# Antibody Fv designs against Clavibacter michiganensis inositol-phosphate phosphatase

This site on inositol-phosphate phosphatase from Clavibacter michiganensis posed a problem of mixed charge. Glutamates and arginines lay side by side along the C-terminal helix and tail, so a charged binder residue reaching for a partner could easily meet a like charge too. Nonpolar surface came from the stems of those long side chains and from nearby valine, proline and leucine residues.

Target sequence: MNTGVPLSLALVGTGFSYDAETRMRQGRVVTDLLGEVRDIRRIGAASLDLCDVAAGRTDACFERGLKPWDHAAGALIAAEAGARVTGTGGGPASAELLIAAHPELARALEERLERPRA

Starting Fv: VH: EVKLVESGGGLVQPGGSLRLSCATSGFDLIFYYMAWVRQPPGKALEWLAFINTNEKRVTTDYSASVKGRFTISRDNSQSILYLQMNTLRAEDSATYYCARDSFYGPDGGYWGQGTLVTVSA VL: QVLMTQTPLSLPVSLGDQASISCRSSQSLVNDYGNTFLEWYLQKPGQSPKLLIYKVSNRASGVPDRFSGSGSGTDFTLKISRVEAEDLGVYYCFQDSFTPATFGGGTKLEIK

The predicted pose of the binder on its target:
Amino acid sequence: MNTGVPLSLALVGTGFSYDAETRMRQGRVVTDLLGEVRDIRRIGAASLDLCDVAAGRTDACFERGLKPWDHAAGALIAAEAGARVTGTGGGPASAELLIAAHPELARALEERLERPRA
Amino acid sequence: EVKLVESGGGLVQPGGSLRLSCATSGFDLIFYYMAWVRQPPGKALEWLAFINTNEKRVTTDYSASVKGRFTISRDNSQSILYLQMNTLRAEDSATYYCARDSFYGPDGGYWGQGTLVTVSA
Amino acid sequence: QVLMTQTPLSLPVSLGDQASISCRSSQSLVNDYGNTFLEWYLQKPGQSPKLLIYKVSNRASGVPDRFSGSGSGTDFTLKISRVEAEDLGVYYCFQDSFTPATFGGGTKLEIK
Repeated sequence: MNTGVPLSLALVGTGFSYDAETRMRQGRVVTDLLGEVRDIRRIGAASLDLCDVAAGRTDACFERGLKPWDHAAGALIAAEAGARVTGTGGGPASAELLIAAHPELARALEERLERPRA
Repeated sequence: EVKLVESGGGLVQPGGSLRLSCATSGFDLIFYYMAWVRQPPGKALEWLAFINTNEKRVTTDYSASVKGRFTISRDNSQSILYLQMNTLRAEDSATYYCARDSFYGPDGGYWGQGTLVTVSA
Repeated sequence: QVLMTQTPLSLPVSLGDQASISCRSSQSLVNDYGNTFLEWYLQKPGQSPKLLIYKVSNRASGVPDRFSGSGSGTDFTLKISRVEAEDLGVYYCFQDSFTPATFGGGTKLEIK
């Protein structure tokens, strides 16, 4: 897993919900985030996003709406590679939010996910 | 231990300029939005400005009371936040605080001890 | 710009009393992503402000559980269940849901 990468240089993976209303809100967040990060990657599977962070192919990922078995398995893989997996407010990962990144990058990313442009 | 130490305050005449510094330690400035807040003697707190973390696309914003006169900036390599204050007025007399953005939950809400600016003829 | 109105401006209490401070905003503090950044600070005489509550109801590190925050939309409350001498000072609410961020006018908690 990559360390010391600031948000502005970060390659960030994510996915979109199958629910259209949720996906529209996610799109607004991603639109704002594109101005803050190096680039966004969409891979289409949460377990692959977590593996990419673990392998250092991306610097961070965030997901919403994951089933418990999806984030539990991926979180173990990411943790073995030295990645921190957290959720809302730095708490346990959940369907509400999963973030995998080095701790300081994870905090910076969560702020961007919760505050429009700023 | 997170520390924020303001300096550069003092007595200045109306129309003058001052540059405030905020030395930061115990955290990496590149990961945190930063702000300036002031408090005139005996009055309420007033938020002044913020600066984002994106070195390539610096974003700032200001309260209407200081926009166009004050400039927030930072030097990440030196861990210093700045406030350039131009065209100072008597109503700018206050204690000036630098602050780490409060979003970060347990890691948020850190303020310096302040530096006093007095604008007087 | 979001206006923040605190009441009361001064709140005299006896030690051990419950205290309640209100903060109202001129518009909903729910931001475009659905989050509410409403905070409470305490400033003791001669000191810089210290964060008590963030995101409406979460206590900052080291803040006693006698402090609680609540509210939504435009209407927010800070409660102190049993006032102690160390709680005296000026309380500010603060919103950072919308730029420019804004403070309330302050509420002085003082001994009767």

All structures and binding outcomes described here were computed, and none was measured. Residues are numbered sequentially along each chain, not by an antibody scheme. Binder residues are marked VH or VL, and all others belong to the target. Each design was made from the running best, initially the starting Fv.

1. VH p.Asp28Asn + VL p.Asn35Tyr sent computed binding up sharply, and this design became the running best. VH Asp28 had sat near the like charge of target Glu104, whereas the neutral asparagine hydrogen-bonded to that residue through its own backbone. VL Tyr35 gave up a hydrogen bond to the Glu114 backbone but still lay against Glu114, and it reached Arg64 with a new hydrogen bond. Relief of repulsion and longer reach were both plausible causes, and their shares could not be separated.

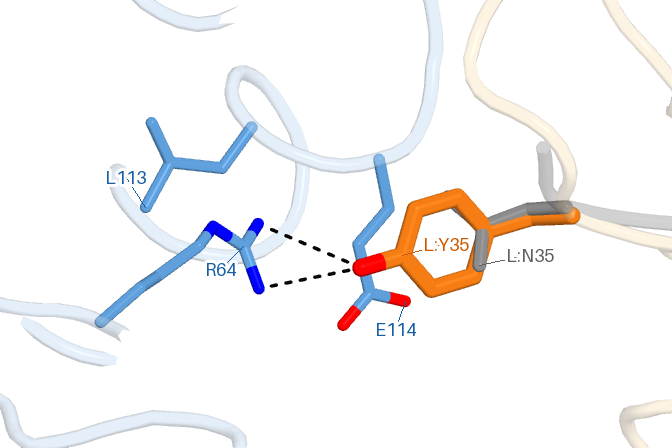
VL p.Asn35Tyr is shown with the old side chain in gray, the new one in orange, and target Arg64, Leu113 and Glu114 in blue. Throughout, dashed lines are the polar contacts of just the one model drawn; some don't hold up in repeat predictions, and the text doesn't count them.

2. VH p.Phe31Thr was predicted to bind far more weakly than the running best and was dropped. The phenylalanine had covered target Gly4, Val5, Pro6, Glu104 and Leu105, bridging the N-terminal loop and the helix. Threonine only grazed Arg107. A small, branched side chain was probably unable to span this patch, and a new hydrogen bond from VH Tyr32 to Arg107 did not compensate.

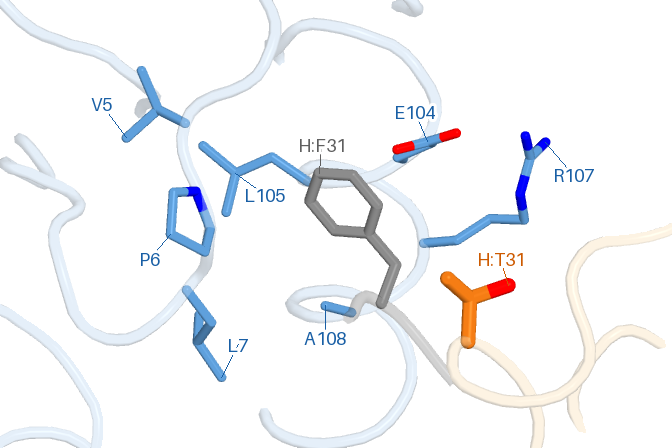
VH p.Phe31Thr is shown among target Val5, Pro6, Glu104, Leu105 and Arg107.

3. With VH p.Phe31Gln + VH p.Phe50Gln, predicted binding was greatly reduced, and neither substitution was kept. VH Gln31 retained only Glu104 from the patch the ring had covered. VH Gln50 lost the phenylalanine's contact with target Arg117, and the salt bridge from VL Asp96 to that arginine also disappeared. Either exchange of a ring for a polar amide could have contributed.

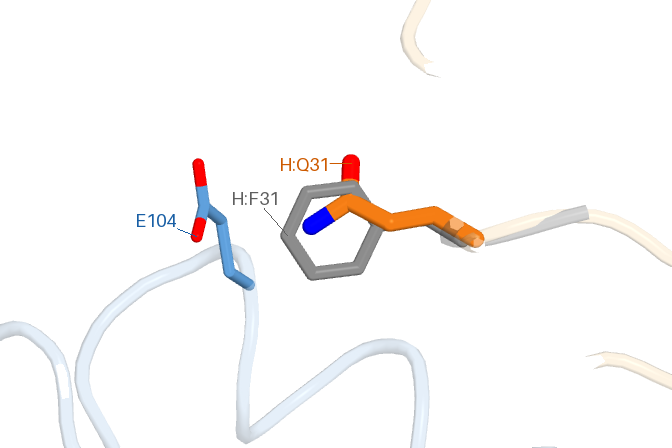
VH p.Phe31Gln is shown beside target Glu104, with the old binder superimposed on the new pose.

4. VL p.Asn31Gly + VL p.Tyr35Asn scored far below the running best and was discarded. VL Asn31 had hydrogen-bonded to the backbone of target Glu114, while VL Tyr35 had rested on Glu114 and bonded to Arg64. The new complex could not be modelled reliably, so there were no new contacts to interpret. Because VL 31 also changed, the return to asparagine at VL 35 did not isolate the tyrosine's value.

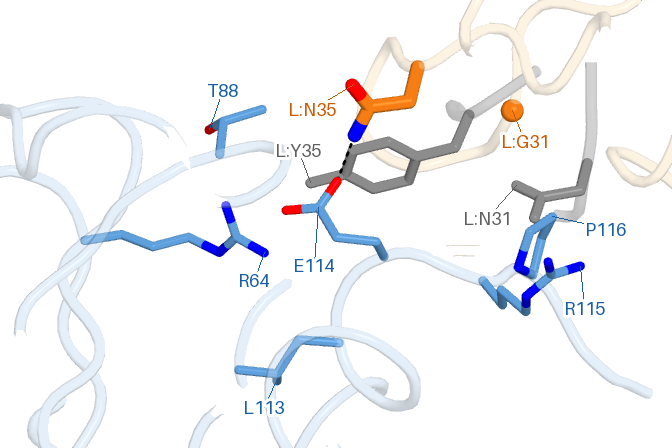
VL p.Asn31Gly + VL p.Tyr35Asn is shown with target Arg64, Thr88 and Leu113 through Pro116.

5. VH p.Pro106Gly + VH p.Asp107Glu left predicted binding essentially unchanged, and the running best stood. Neither proline nor glycine at VH 106 made a lasting target contact. VH Asp107 had none in the running best either, while the longer glutamate lay against target Arg107 and formed a salt bridge. The ion pair may have been worth little, or glycine's flexibility may have offset it.

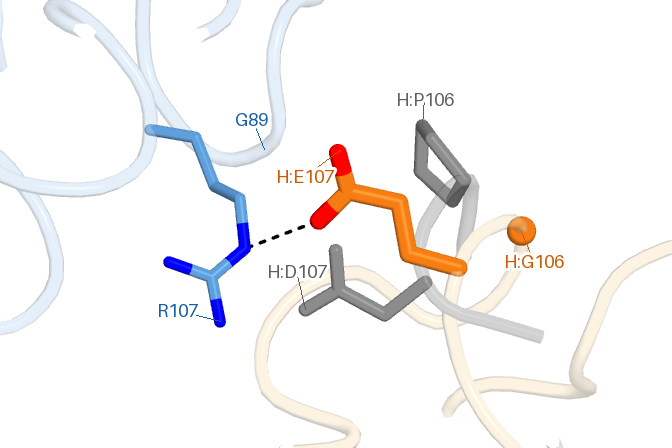
VH p.Pro106Gly + VH p.Asp107Glu is shown near target Gly89 and Arg107.

6. VH p.Tyr33Ser + VH p.Thr53Lys was predicted to bind more tightly and became the running best. VH Tyr33 had leaned on target Glu111, which serine only brushed. Where VH Thr53 had made no stable contact, lysine formed a salt bridge with Glu111, lay against Ala108 and hydrogen-bonded to its backbone. VH Asn52 also gained contact with Ala118, as did VH Asn54 and VH Lys56 with Glu36. Removing the ring may have made room for the lysine, although neither substitution was tried alone.

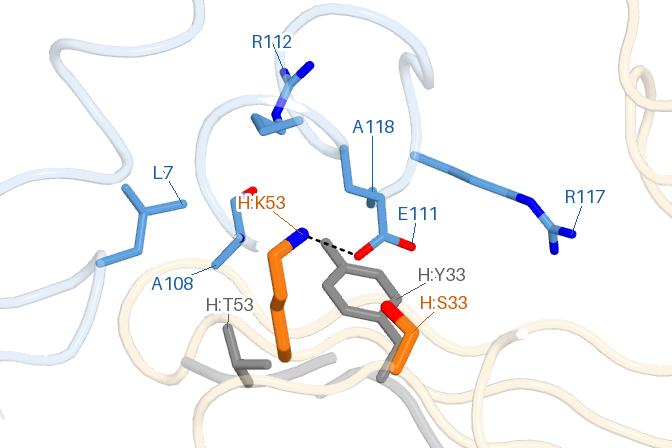
VH p.Tyr33Ser + VH p.Thr53Lys is shown with target Ala108, Glu111, Arg112 and Ala118.

7. VH p.Asn52Asp scored about level with the running best and was not adopted. The asparagine had touched target Ala118 and hydrogen-bonded to its backbone. Aspartate instead formed a salt bridge with Arg112 but came close to Glu36, and VH Lys53 lost its hydrogen bond to Ala108. On this mixed surface, the new attraction seemed to be cancelled by repulsion and lost bonds.

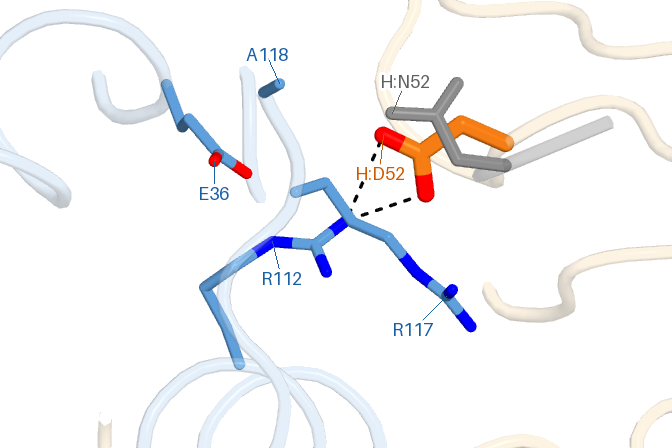
VH p.Asn52Asp is shown among target Glu36, Arg112, Arg117 and Ala118.

8. After VL p.Tyr33Phe, computed binding hardly moved, so the tyrosine stayed. Removing the hydroxyl cost hydrogen bonds to target Asp32 and Arg112, but the ring still lay across Leu113, Glu114, Arg115 and Pro116. This suggested that the ring did most of the work here. Polar groups can often bond to water about as well as to a partner protein.

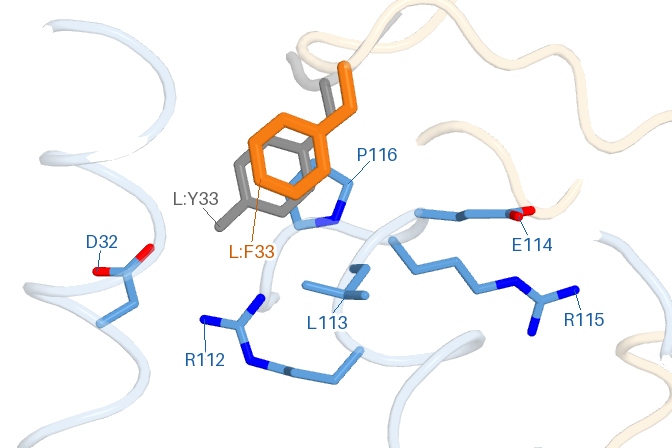
VL p.Tyr33Phe is shown with target Asp32 and Arg112 through Pro116.

9. VH p.Phe50Arg improved predicted binding and was carried forward in the new running best. Its own contacts did not explain this, since the ring's contact with target Arg117 was lost and the arginine sat near the like charge of Arg115. The benefit may have been indirect. VH Asp61 now lay against Arg117, VH Ser102 hydrogen-bonded to Arg115, and the VH Phe103 backbone bonded to Arg107 in place of the VH Asp101 backbone. VH Arg100 was also no longer close to the like charge of Arg107.

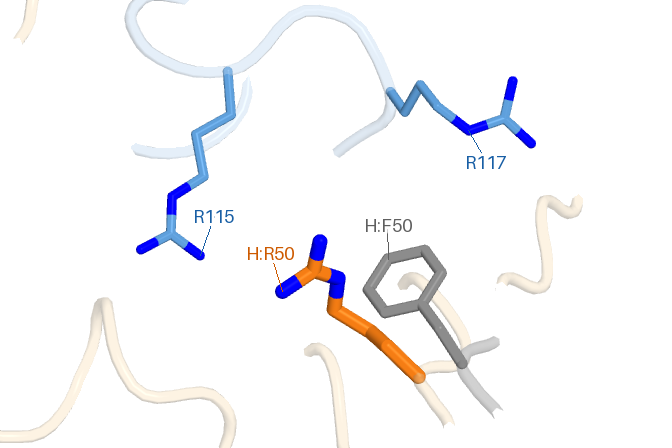
VH p.Phe50Arg is shown beside target Arg115 and Arg117.

10. With VH p.Phe31Met + VH p.Phe103Trp, computed binding went down steeply, and the pair was rejected. Methionine kept most of the VH 31 patch but missed target Leu105. VH Trp103 gained a hydrogen bond to Glu111 while losing contact with Glu114 and the backbone bond to Arg107. Hydrogen bonds from VH Asn28, VH Ser33 and VH Ser102 disappeared as well. Both replacements were hydrophobic, so shape probably mattered, though the loss could not be assigned to either one.

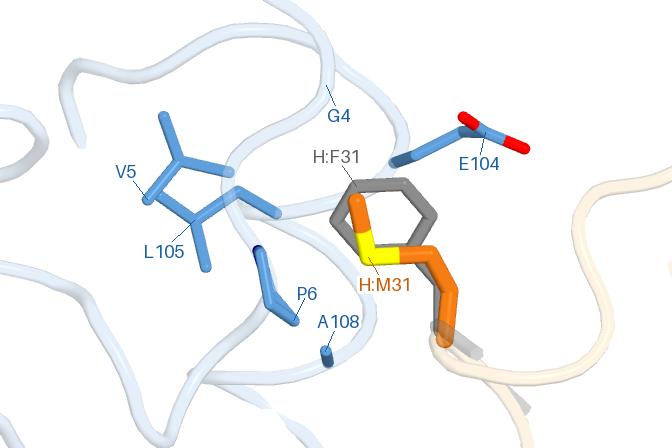
VH p.Phe31Met is shown with target Gly4, Val5, Pro6, Glu104, Leu105 and Ala108.

11. VH p.Phe31His was predicted to bind more weakly, leaving the running best in place. Histidine left the patch around target Pro6 and Leu105 for Arg107, and the binder shifted. VH Ile30 lost Pro6, while VH Asn28 and VH Tyr32 lost their hydrogen bonds to Glu104. A smaller, more polar ring apparently could not anchor this loop as phenylalanine had.

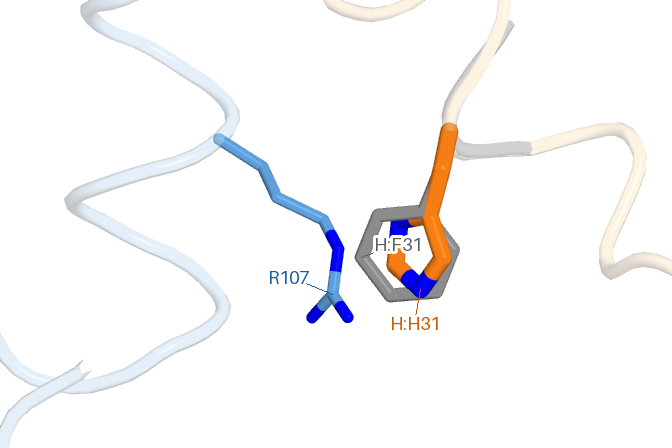
VH p.Phe31His is shown beside target Arg107, with the old binder superimposed on the new pose.

12. VH p.Phe103Asp + VL p.Phe37Gln scored far below the running best and was set aside. VH Phe103 had lain along target Arg107, Glu110, Glu111, Glu114 and Arg115, with VL Phe37 also covering the last two. No dependable pose emerged for the new design. Losing both rings and introducing a carboxylate where glutamates clustered were plausible causes, but only the old contacts supported that inference.

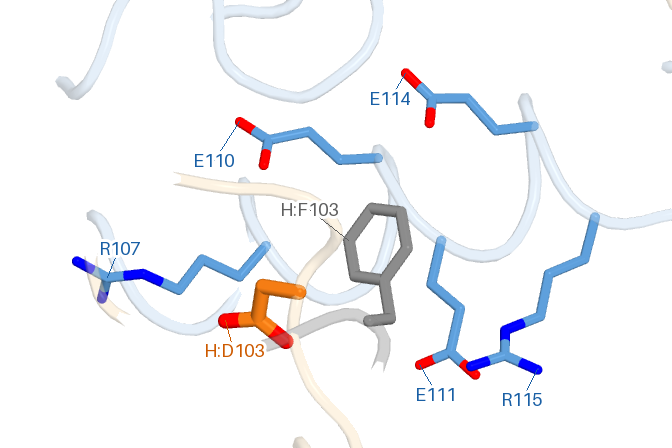
VH p.Phe103Asp is shown with target Arg107, Glu110, Glu111, Glu114 and Arg115.

13. VH p.Tyr32Ile + VH p.Ser102Gly greatly reduced predicted binding and was not retained. VH Tyr32 had both rested on and hydrogen-bonded to target Glu104, whereas isoleucine found no consistent partner. Glycine lost the serine's hydrogen bond to Arg115 and only skimmed the surface, and the salt bridge from VH Asp101 to Arg115 went too. Polar contacts were thus lost at both ends of the helix, and either loss may have mattered.

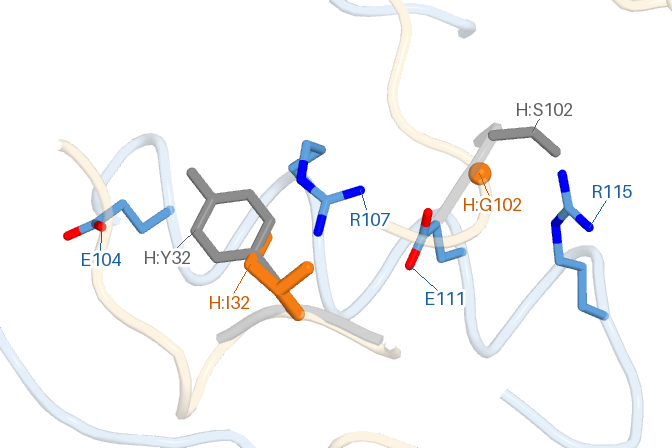
VH p.Tyr32Ile + VH p.Ser102Gly is shown with target Glu104, Arg107, Glu111 and Arg115.

14. For VH p.Phe27Asn + VH p.Ile30Glu, computed binding fell a long way, and the running best was kept. VH Phe27 had made only glancing contact with target Glu104, and asparagine made none that lasted. VH Glu30 still met Pro6, as isoleucine had, but VH Asn28 lost its bond to Glu104 and VH Tyr32 no longer rested on that residue. The phenylalanine may have supported the loop's shape, or a charge may have suited the nonpolar proline poorly.

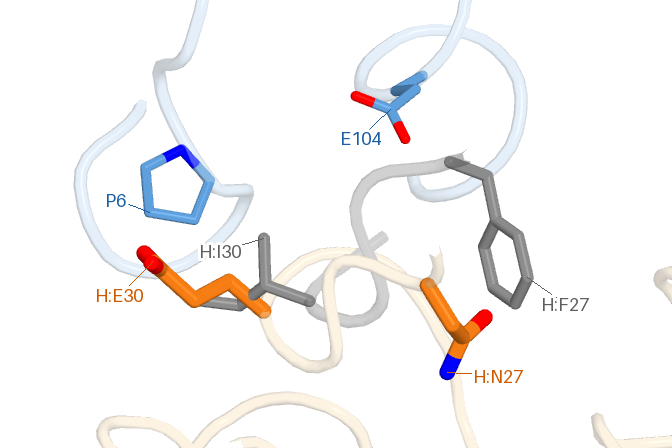
VH p.Phe27Asn + VH p.Ile30Glu is shown near target Pro6 and Glu104.

15. VH p.Phe103Leu reduced predicted binding, so phenylalanine remained. Leucine still touched target Arg107, Glu110 and Glu111, but it lost Glu114, Arg115 and the backbone hydrogen bond to Arg107. VH Asn28 and VH Tyr32 also let go of Glu104. Like tryptophan in design 10, leucine missed Glu114, suggesting that the phenyl ring fitted this stretch better than a smaller or larger hydrophobe.

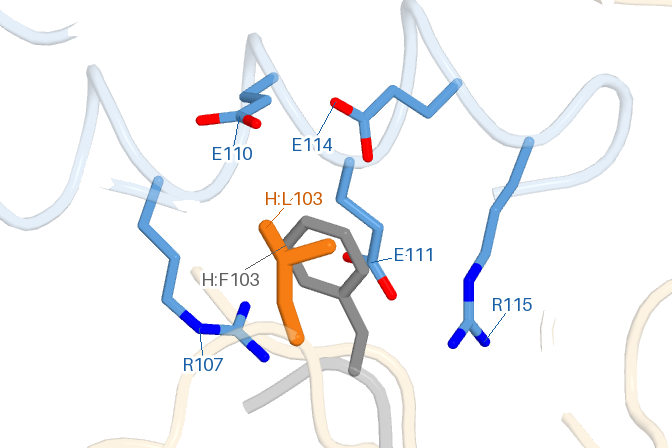
VH p.Phe103Leu is shown along target Arg107, Glu110, Glu111, Glu114 and Arg115.

16. VH p.Arg57Asp + VH p.Tyr104Asn was predicted to bind much more weakly and was not carried forward. Reversing the charge at VH 57 exchanged a salt bridge with target Glu36 for bridges with Arg112 and Arg117. VH Tyr104 had lain on Arg107 and Glu111 and hydrogen-bonded to the latter, whereas asparagine touched Gly89. The binder took a different pose, so the new ion pairs probably came at the expense of the wider fit.

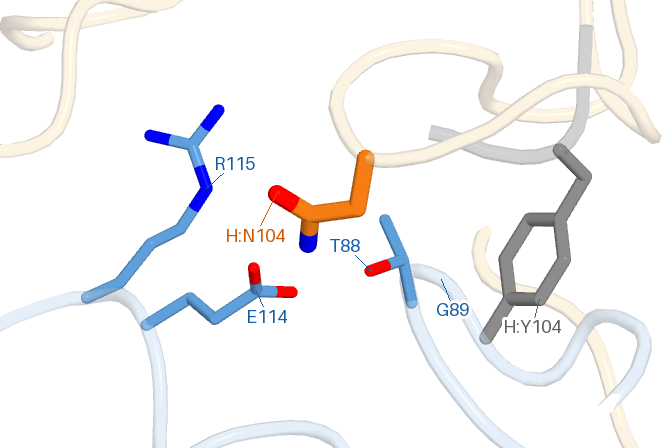
VH p.Tyr104Asn is shown with target Thr88, Gly89, Glu114 and Arg115, with the old binder superimposed on the new pose.

Design 9 was the best overall and was predicted to bind far more tightly than the starting Fv, with a confidently modelled interface. It carried VH p.Asp28Asn + VH p.Tyr33Ser + VH p.Phe50Arg + VH p.Thr53Lys + VL p.Asn35Tyr.

Final Fv: VH: EVKLVESGGGLVQPGGSLRLSCATSGFNLIFYSMAWVRQPPGKALEWLARINKNEKRVTTDYSASVKGRFTISRDNSQSILYLQMNTLRAEDSATYYCARDSFYGPDGGYWGQGTLVTVSA VL: QVLMTQTPLSLPVSLGDQASISCRSSQSLVNDYGYTFLEWYLQKPGQSPKLLIYKVSNRASGVPDRFSGSGSGTDFTLKISRVEAEDLGVYYCFQDSFTPATFGGGTKLEIK

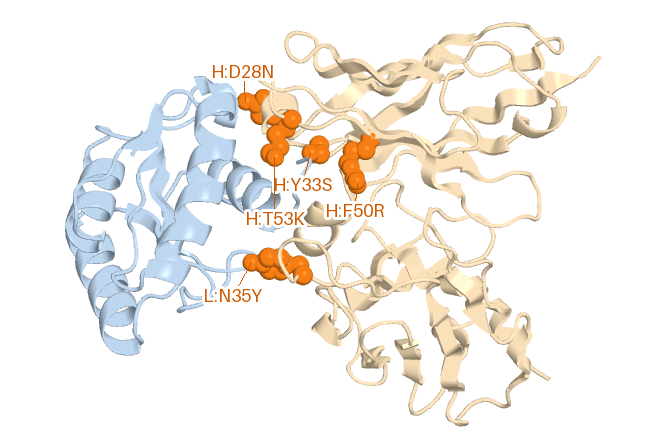
The whole final complex is shown with the target in pale blue, the binder in pale orange and the side chains that differ from the start as orange spheres.

The predictions favored two phenylalanines, each supported by single substitutions: VH Phe31 across target Gly4 to Pro6, Glu104 and Leu105, and VH Phe103 along the charged side chains from Arg107 to Arg115. Rings at VL 33, VL 35 and VL 37 covered the region around Glu114, and the hydroxyl at VL 33 was dispensable. Arginine was preferred to phenylalanine at VH 50, apparently through effects on other contacts.

Around these rings, the favored arrangement placed neutral VH Asn28 and VH Tyr32 at Glu104, small VH Ser33 and cationic VH Lys53 beside VH Tyr104 at Glu111, and VH Arg57 at Glu36. VL Asn31 and VH Ser102 hydrogen-bonded to Glu114 and Arg115, respectively. Evidence for these positions, and for VL 35 and VL 37, came only from paired substitutions. The salt bridges from VH Asp101 and VL Asp96 to Arg115 were never tested directly.

The predictions argued against smaller or polar residues at VH 31, against replacing the ring at VH 103, and more tentatively against acids at VH 28 or VH 30. They also gave little reason to add a salt bridge for its own sake, since designs 5, 7 and 16 each gained ion pairs to target arginines without improving computed binding.